The target is N(4)-acetylcytidine amidohydrolase from Serratia proteamaculans.

Target sequence: MSREITFFSRFEQDILAGRKTITIRDASESHFQPGEVLRVSRNEDNVFFCQIEVLSVTPVRLDGLTEQHARQENMSLGELKQVIKEIYPGLDELFVITFAKR

Starting antibody Fv, with heavy (HC) and light (LC) chains each numbered sequentially: VH: EVQLVQSGAEVKKPGASVKVSCKASGYTLKFYAMHWVRQAPGQGLEWIGGILLLFGDAKYRQKFQGRVTMTADTSTSTVYMELSSLRSEDTAVYYCARQMLSGSVDSFYYNLDVWGQGTLVTVSS VL: DVQVTQSPSSLSASVGDRVTITCRSSQSLLDSYGRNYLSWYLHKPGKAPQLLIYEASTRASGVPDRFSGSGSGTDFTLTISSLQPEDFATYYCMQSYILPLTFGQGTKVEIK

Backbone model:
């Protein structure tokens, strides 16, 4: 059974077009394996729209996030760091999941 | 202390519009979604819609599509809901409710952890 | 739209009683990670609603231990282990698996 992942519907076209190829998650979503195929659904209604293949899961510190990461999340780097602090207060380690649309 | 303080009661005639405000304090409004829920007299709770403020994305329940607009002014920490073409069945107490931050930067879960005090909107001829 | 239905519509109980309210969803609210998209709210007339339980069983911050949630998939239960005078209220479940967010019709708990 393929595992699932969701994204806001605003990211659907970016994922389908290959413009969004990363997501930033905490340890609870860091267990995917390279080569694993995930089913992707919209966060708002759980409607499936594609599959992605996990290419890598790379630990990163908050201060290691880059402008490229922020662009793929449709926000500034300052905003990205601030919202992560709100979602994961006190967390030092995050995981960049790199993927390719299948 | 996180608080949501709503504007005062409104009395409107059928066909008019109403704009209810919800002022947030004690947290950074921009990173949260805000929802609107109403309760008509003798009825249960009914979700109207919500706005994800970081992106300005709004989603509305189908029955309100076309006559509801949700907006935010982050400089004043205020969210607004405007409902147009009012009918008598729109008489209700309207609540704003903050979405608890859970999930990730690109996928949230929907739990409404802080609510405003409610705004009574009465629509009568 | 996903419908959720509560039972009973109302009940009367004495202080100290164990109270059980059920919520049934028209479809499963369980995802592949084992998360249930069901929450419980308390609402007193003239007051703001209050989140009690989210993800079926997780107590919100500041909610007394007498409130507990259980269940999975389509069938969920809110339990008040020892009813207190301040627990007189209407209780709502809400599903959040698919927008629109939908509430049960409510269960009014009255103190005998």
């Amino acid at each position: 059974m393929s595992r699932e992942i969701t994204f806001f519907s605003r990211f659907e076209q970016d994922i389908l077009a290959g413009r969004k190829t990363i997501t930033i998650r905490d340890a609870s979503e860091s267990h995917f394996q390279p080569g694993e195929v995930l089913r992707v659904s919209r966060n708002e209604d759980n409607v499936f729209f594609c599959q992605i293949e996990v290419l890598s899961v790379t630990p990163v510190r908050l201060d290691g996030l880059t402008e490229q990461h922020a662009r793929q999340e449709n926000m500034s780097l300052g905003e990205l760091k601030q919202v992560i602090k709100e979602i994961y207060p006190g967390l030092d380690e995050l995981f960049v999941i790199t993927f390719a649309k299948r | 202390e996180v608080q949501l303080v709503q504007s005062g009661a409104e009395v409107k005639k059928p066909g008019a519009s109403v704009k209810v405000s919800c002022k947030a304090s004690g947290y950074t409004l921009k990173f949260y979604a805000m929802h609107w829920v109403r309760q008509a007299p003798g009825q249960g709770l009914e979700w109207i819609g919500g706005i994800l403020l970081l992106f300005g994305d709004a989603k509305y329940r189908q029955k309100f599509q076309g006559r509801v607009t949700m907006t935010a002014d982050t400089s004043t920490s205020t969210v607004y809901m405007e409902l147009s073409s009012l009918r008598s069945e729109d008489t209700a107490v309207y609540y704003c409710a903050r979405q608890m931050l859970s999930g990730s930067v690109d996928s949230f879960y929907y739990n409404l952890d802080v609510w405003g005090q409610g705004t009574l909107v009465t629509v009568s001829s | 739209d996903v419908q959720v239905t509560q039972s009973p519509s109302s009940l009367s109980a004495s202080v100290g009683d164990r109270v059980t309210i059920t919520c049934r969803s028209s479809q499963s609210l369980l995802d592949s990670y084992g998360r249930n998209y069901l929450s419980w709210y308390l609402h007193k007339p003239g007051k703001a609603p209050q989140l009690l339980i989210y993800e079926a069983s997780t107590r919100a911050s500041g909610v007394p231990d007498r409130f507990s949630g259980s269940g999975s998939g389509t069938d969920f239960t809110l339990t008040i282990s020892s009813l207190q005078p301040e627990d007189f209220a209407t209780y709502y479940c809400m599903q959040s698996y698919i927008l629109p967010l939908t509430f049960g019709q409510g269960t009014k708990v009255e103190i005998k």

All structures and binding outcomes here are computed predictions, with no measurements behind them.

## Variant 1

Q: HC D57 forms a salt bridge with target R10, HC S107 hydrogen-bonds to target T6 and N43, and HC F108 rests against target F8. Would HC D57L+S107T+F108L help or hurt the interaction?

A: Hurt, and badly, the prediction says. The salt bridge and the serine's hydrogen bonds give way to simple packing, while HC L108 still meets target F8. The lost polar contacts may be responsible, though no substitution is isolated. The starting design remains the reference.

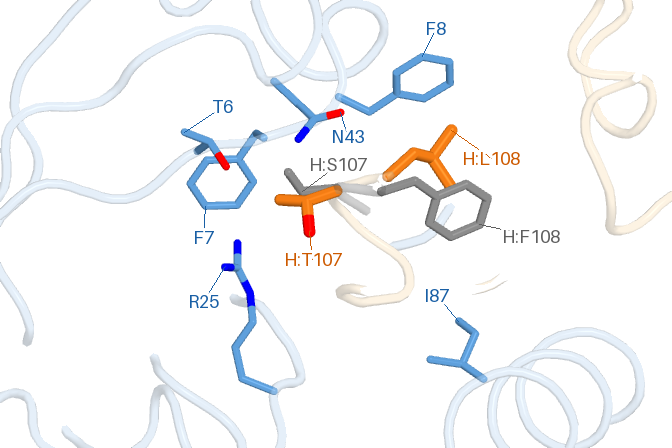
HC S107T+F108L near target T6, F7, F8 and N43, with old side chains gray, new ones orange and target residues blue. Each close-up shows one of several predicted models, with close polar atoms joined by dashes; some don't hold up in repeat predictions, and the text doesn't count them.

## Variant 2

Q: HC F108 touches target F8 and N43, while LC Y33 touches target F32 and hydrogen-bonds to the target E4 backbone. With HC F108L + LC Y33F, does the binder hold on any differently?

A: Yes, it is predicted to hold on better. HC L108 additionally reaches target I87, and LC F33 gives up the hydrogen bond to lie against target E29 and F32. Better nonpolar fit at either site could explain the gain. This variant becomes the reference.

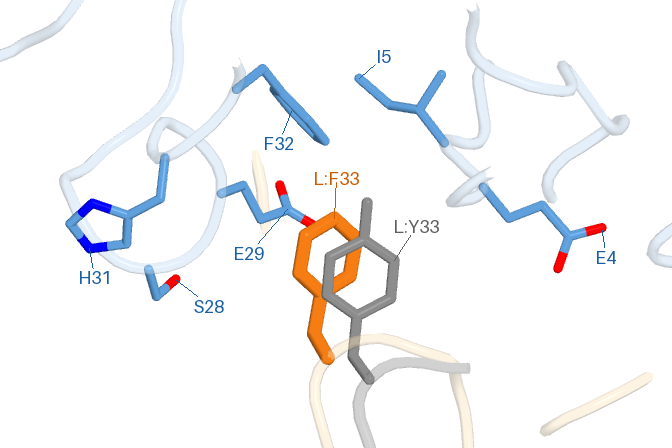
LC Y33F near target E4, E29 and F32.

## Variant 3

Q: HC G56 has no lasting contact, HC S102 grazes target I87, and HC S104 hydrogen-bonds to target R25. What is the effect of HC G56D+S102T+S104A on binding?

A: Slightly positive, as modelled. HC D56 and T102 make no stable contact, HC A104 only leans on target R25, and HC D57 loses its salt bridge. These contacts do not explain the gain. All three substitutions join the reference.

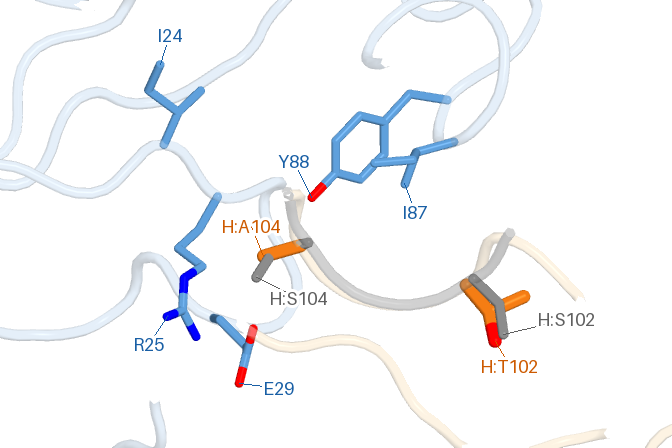
HC S104A+S102T near target R25, I87 and Y88.

## Variant 4

Q: HC F55 nestles among target R10, F11, N74 and M75. Is the binder improved by HC F55Y?

A: It appears not; predicted binding hardly changes. Tyrosine keeps those neighbours, adds target F8 and hydrogen-bonds to the target E73 backbone. That bond may only repay the cost of taking the hydroxyl out of water. The reference stands.

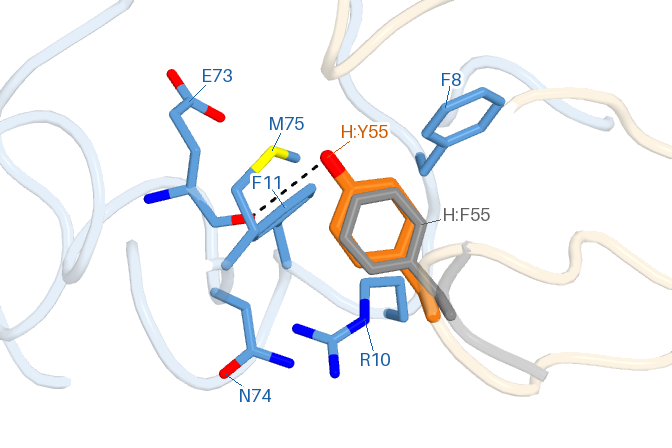
HC F55Y among target F8, R10, F11, E73, N74 and M75.

## Variant 5

Q: HC T102 has no regular partner, HC A104 touches target R25, and LC F33 touches target F32. Would reverting them through HC T102S+A104S + LC F33Y help or hurt?

A: Neither, really, by prediction. Hydrogen bonds to target R25 and E4 return, but some packing against target F7, N43 and I87 disappears elsewhere. Gains and losses may cancel, and the reference is kept.

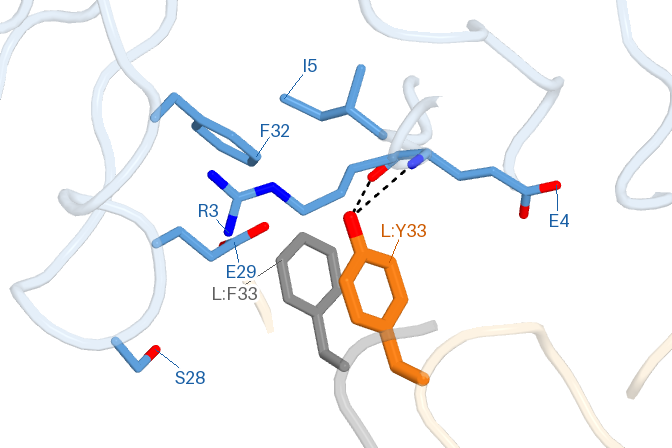
LC F33Y near target E4, E29 and F32.

## Variant 6

Q: HC Y109 only brushes target E29. If we swap in HC Y109R, does the binder hold on any differently?

A: Yes, its predicted hold is slightly better. Arginine also just brushes target E29, while HC D57 regains its salt bridge with target R10. A long, positive side chain near the glutamate may help, although no direct bridge forms there. This variant is the new reference.

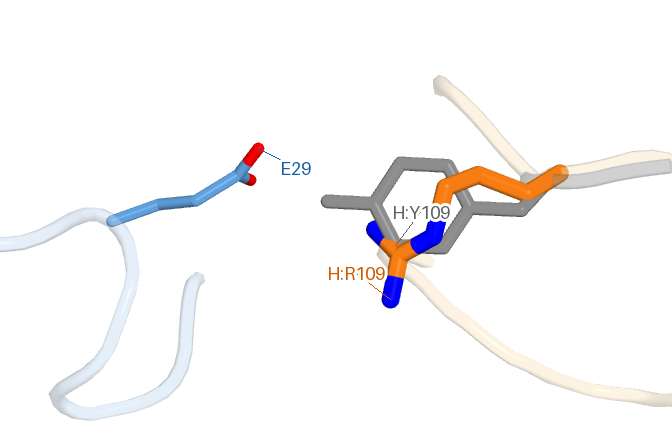
HC Y109R beside target E29.

## Variant 7

Q: Neither LC Y37 nor LC T58 consistently touches the target. What is the effect of LC Y37L+T58N?

A: Neutral, as computed. The replacements also stay out of contact. Among the shifts elsewhere, HC R109 gains a salt bridge with target E29 and HC D57 loses its own. Both sites probably tolerate these substitutions because they lie outside the interface. The reference is unchanged.

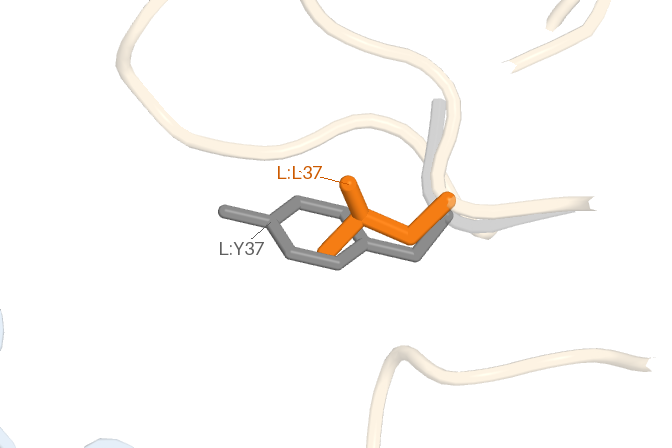
LC Y37L, with no target residue near enough to draw.

## Variant 8

Q: HC D57 pairs with target R10, HC L108 touches target F8 and I87, and HC Y110 hydrogen-bonds to target N43. Is the binder improved by HC D57E+L108F+Y110F?

A: It appears not; predicted binding worsens. HC E57 keeps the salt bridge, but HC F108 misses target I87, and HC F110 meets target N43 and E44 without a hydrogen bond. HC L54 and F55 also shed contacts. The losses may add up, with no single culprit identifiable. The reference stays.

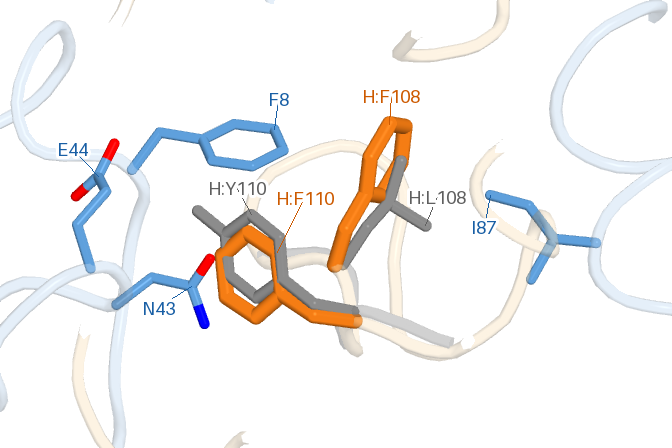
HC L108F+Y110F near target F8, N43, E44 and I87.

## Variant 9

Q: HC F55 sits against target F8, R10, F11, N74 and M75, and HC R109 grazes target E29. Would HC F55Y+R109K help or hurt?

A: Neither, according to the prediction. Tyrosine again bonds to the target E73 backbone, while lysine finds no stable partner. The preserved ring contacts and positive charge may account for the similar result. Neither substitution is carried forward.

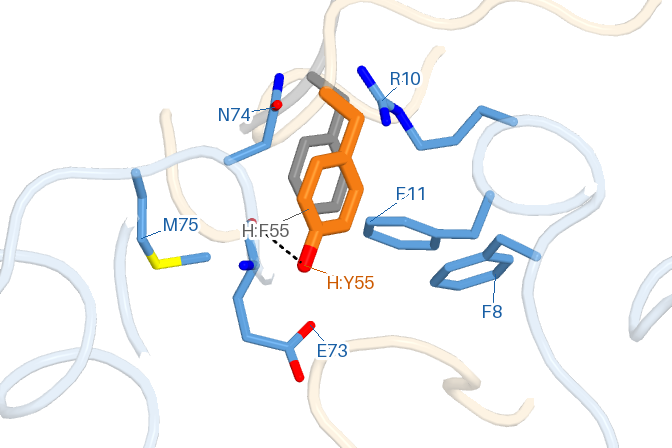
HC F55Y near target R10, E73 and M75.

## Variant 10

Q: HC F55 spans target F8, R10, F11, N74 and M75, HC Y110 bonds to target N43, and LC F33 touches target E29 and F32. With HC F55V+Y110S + LC F33H, does the binder hold on any differently?

A: Not really; the modelled hold is much as before. Valine retains only target F8, R10 and F11, serine loses contact, and histidine bonds to the target E4 backbone. Either the lost contacts matter little or new ones compensate. The reference remains.

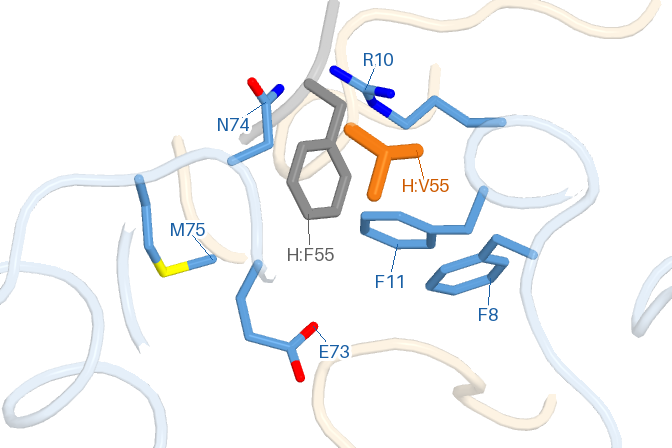
HC F55V near target F8, R10, F11, N74 and M75.

## Variant 11

Q: HC L108 touches target F8 and I87, LC F33 meets target E29 and F32, and LC L99 bonds backbone to backbone with target E44. What is the effect of HC L108F + LC F33N+L99M?

A: Neutral, in the prediction. HC F108 loses target I87 and LC N33 makes only glancing contact, while LC M99 keeps the backbone bond. New packing of HC V105 against target L80 and V83 may offset the losses. Nothing is carried forward.

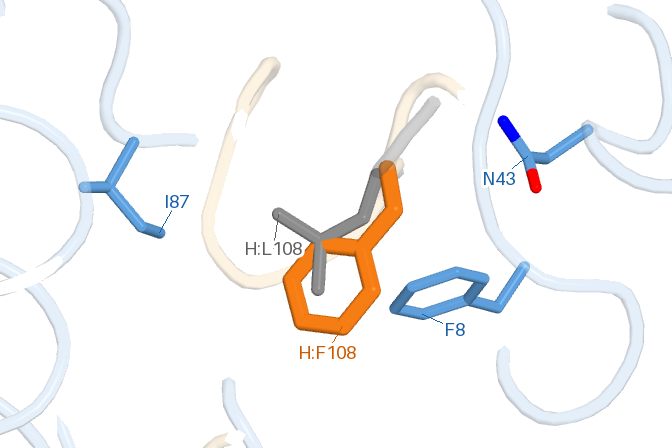
HC L108F near target F8, N43 and I87.

## Variant 12

Q: LC Y97 rests on target N46 and also makes a backbone hydrogen bond with it. Is the binder improved by LC Y97L?

A: It appears not; computed binding is about the same. Leucine merely skims target N43, E44 and N46. Neighbouring LC I98 now packs against target N46, which may make up the difference. The reference holds.

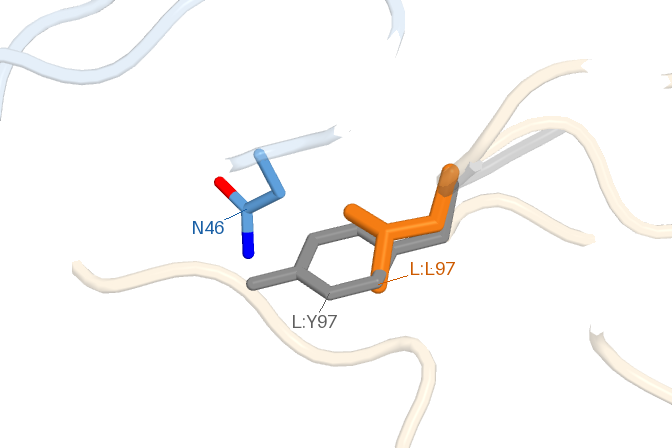
LC Y97L beside target N46.

## Variant 13

Q: HC F31 lies along a target helix at E79, Q82 and V83, and HC L108 touches target F8 and I87. Would HC F31V+L108V help or hurt?

A: Hurt, as modelled. HC V31 falls short of target E79, HC V108 of target I87, and HC K59 loses its hydrogen bond to target S9. Each of these packing contacts also vanishes in a neutral variant, so shrinking both side chains together may be what costs. The reference is retained.

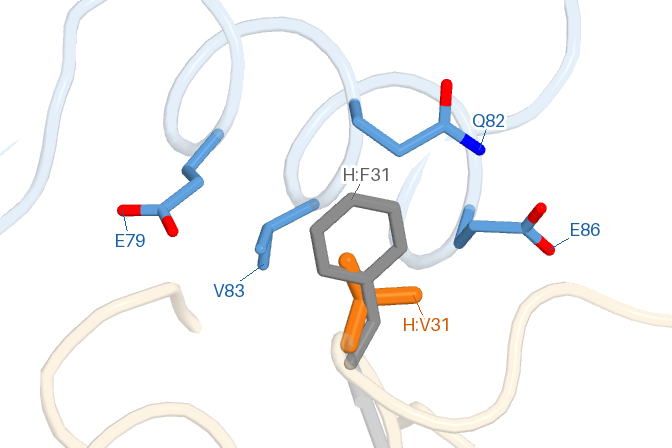
HC F31V near target E79, Q82, V83 and E86.

## Variant 14

Q: HC F55 touches target F8, F11, N74 and M75 and has a backbone hydrogen bond with target R10. If we swap in HC F55Y alone, now with HC R109 present, does the binder hold on any differently?

A: Not really; the predicted hold is similar. The ring contacts persist, and a hydrogen bond to the target E73 backbone replaces the one to target R10, apparently an even trade. The reference keeps phenylalanine.

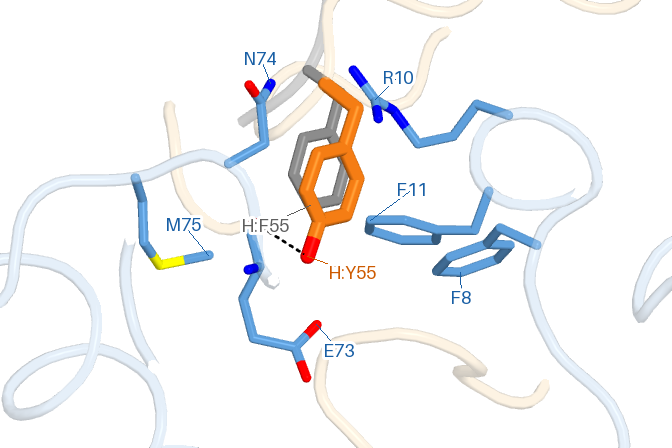
HC F55Y beside target F8, R10, F11 and E73.

## Variant 15

Q: HC D106 forms salt bridges with target K20 and R25 and hydrogen-bonds to target T23 and the F8 backbone. HC R109 grazes target E29, and LC Y97 contacts target N46. What is the effect of HC D106Y+R109H + LC Y97Q?

A: Strongly negative, by prediction. HC Y106 packs widely and hydrogen-bonds to target K20 and E73, but forfeits the aspartate's salt bridges and hydrogen bonds. HC H109 and LC Q97 make little or no contact. Removing a negative charge from between two positive ones is the likeliest cause, though it is not tested alone. The reference is unchanged.

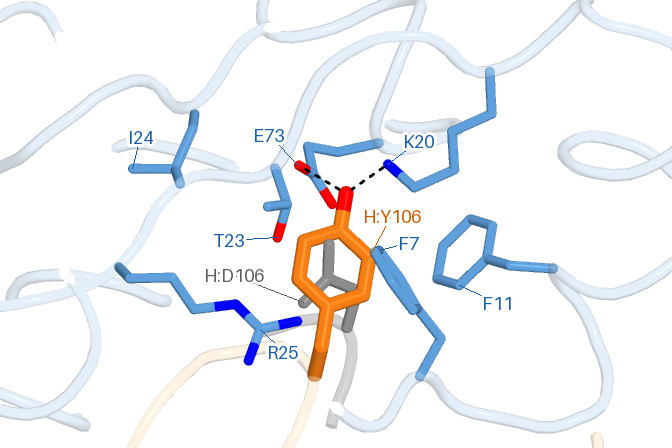
HC D106Y among target F7, F11, K20, T23, R25 and E73.

## The resulting design

The best design is variant 6, carrying HC G56D+S102T+S104A+F108L+Y109R + LC Y33F. It is predicted to bind far better than the start, with a confidently modelled interface.

Final sequence: VH: EVQLVQSGAEVKKPGASVKVSCKASGYTLKFYAMHWVRQAPGQGLEWIGGILLLFDDAKYRQKFQGRVTMTADTSTSTVYMELSSLRSEDTAVYYCARQMLTGAVDSLRYNLDVWGQGTLVTVSS VL: DVQVTQSPSSLSASVGDRVTITCRSSQSLLDSFGRNYLSWYLHKPGKAPQLLIYEASTRASGVPDRFSGSGSGTDFTLTISSLQPEDFATYYCMQSYILPLTFGQGTKVEIK

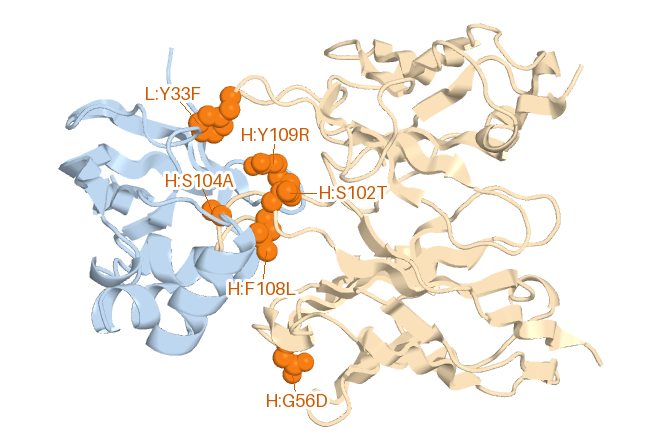
The whole final complex, with the target pale blue, the binder pale orange and side chains that differ from the start as orange spheres.

## What this target wants

The predictions favor a polar core in the third HC binding loop: aspartate at HC 106 between target K20 and R25, and serine at HC 107 bonding to target T6 and N43. Both large predicted losses replace one of these, although always alongside other substitutions.

Around that core, they favor hydrophobic side chains with enough reach: leucine at HC 108 for target F8 and I87, and phenylalanine at HC 31 along the helix. Arginine at HC 109, near target E29, offers a slight predicted advantage over tyrosine. HC D57 pairs with target R10, but that bridge comes and goes without tracking the outcome. HC 55 and LC 33, 97 and 99 appear tolerant.

The predictions argue against trading the core's polar bonds for bulk, or shrinking HC 31 and 108 together. They also give little reason to add hydroxyls at HC 55, HC 104 or LC 33, where extra hydrogen bonds bring no clear expected gain.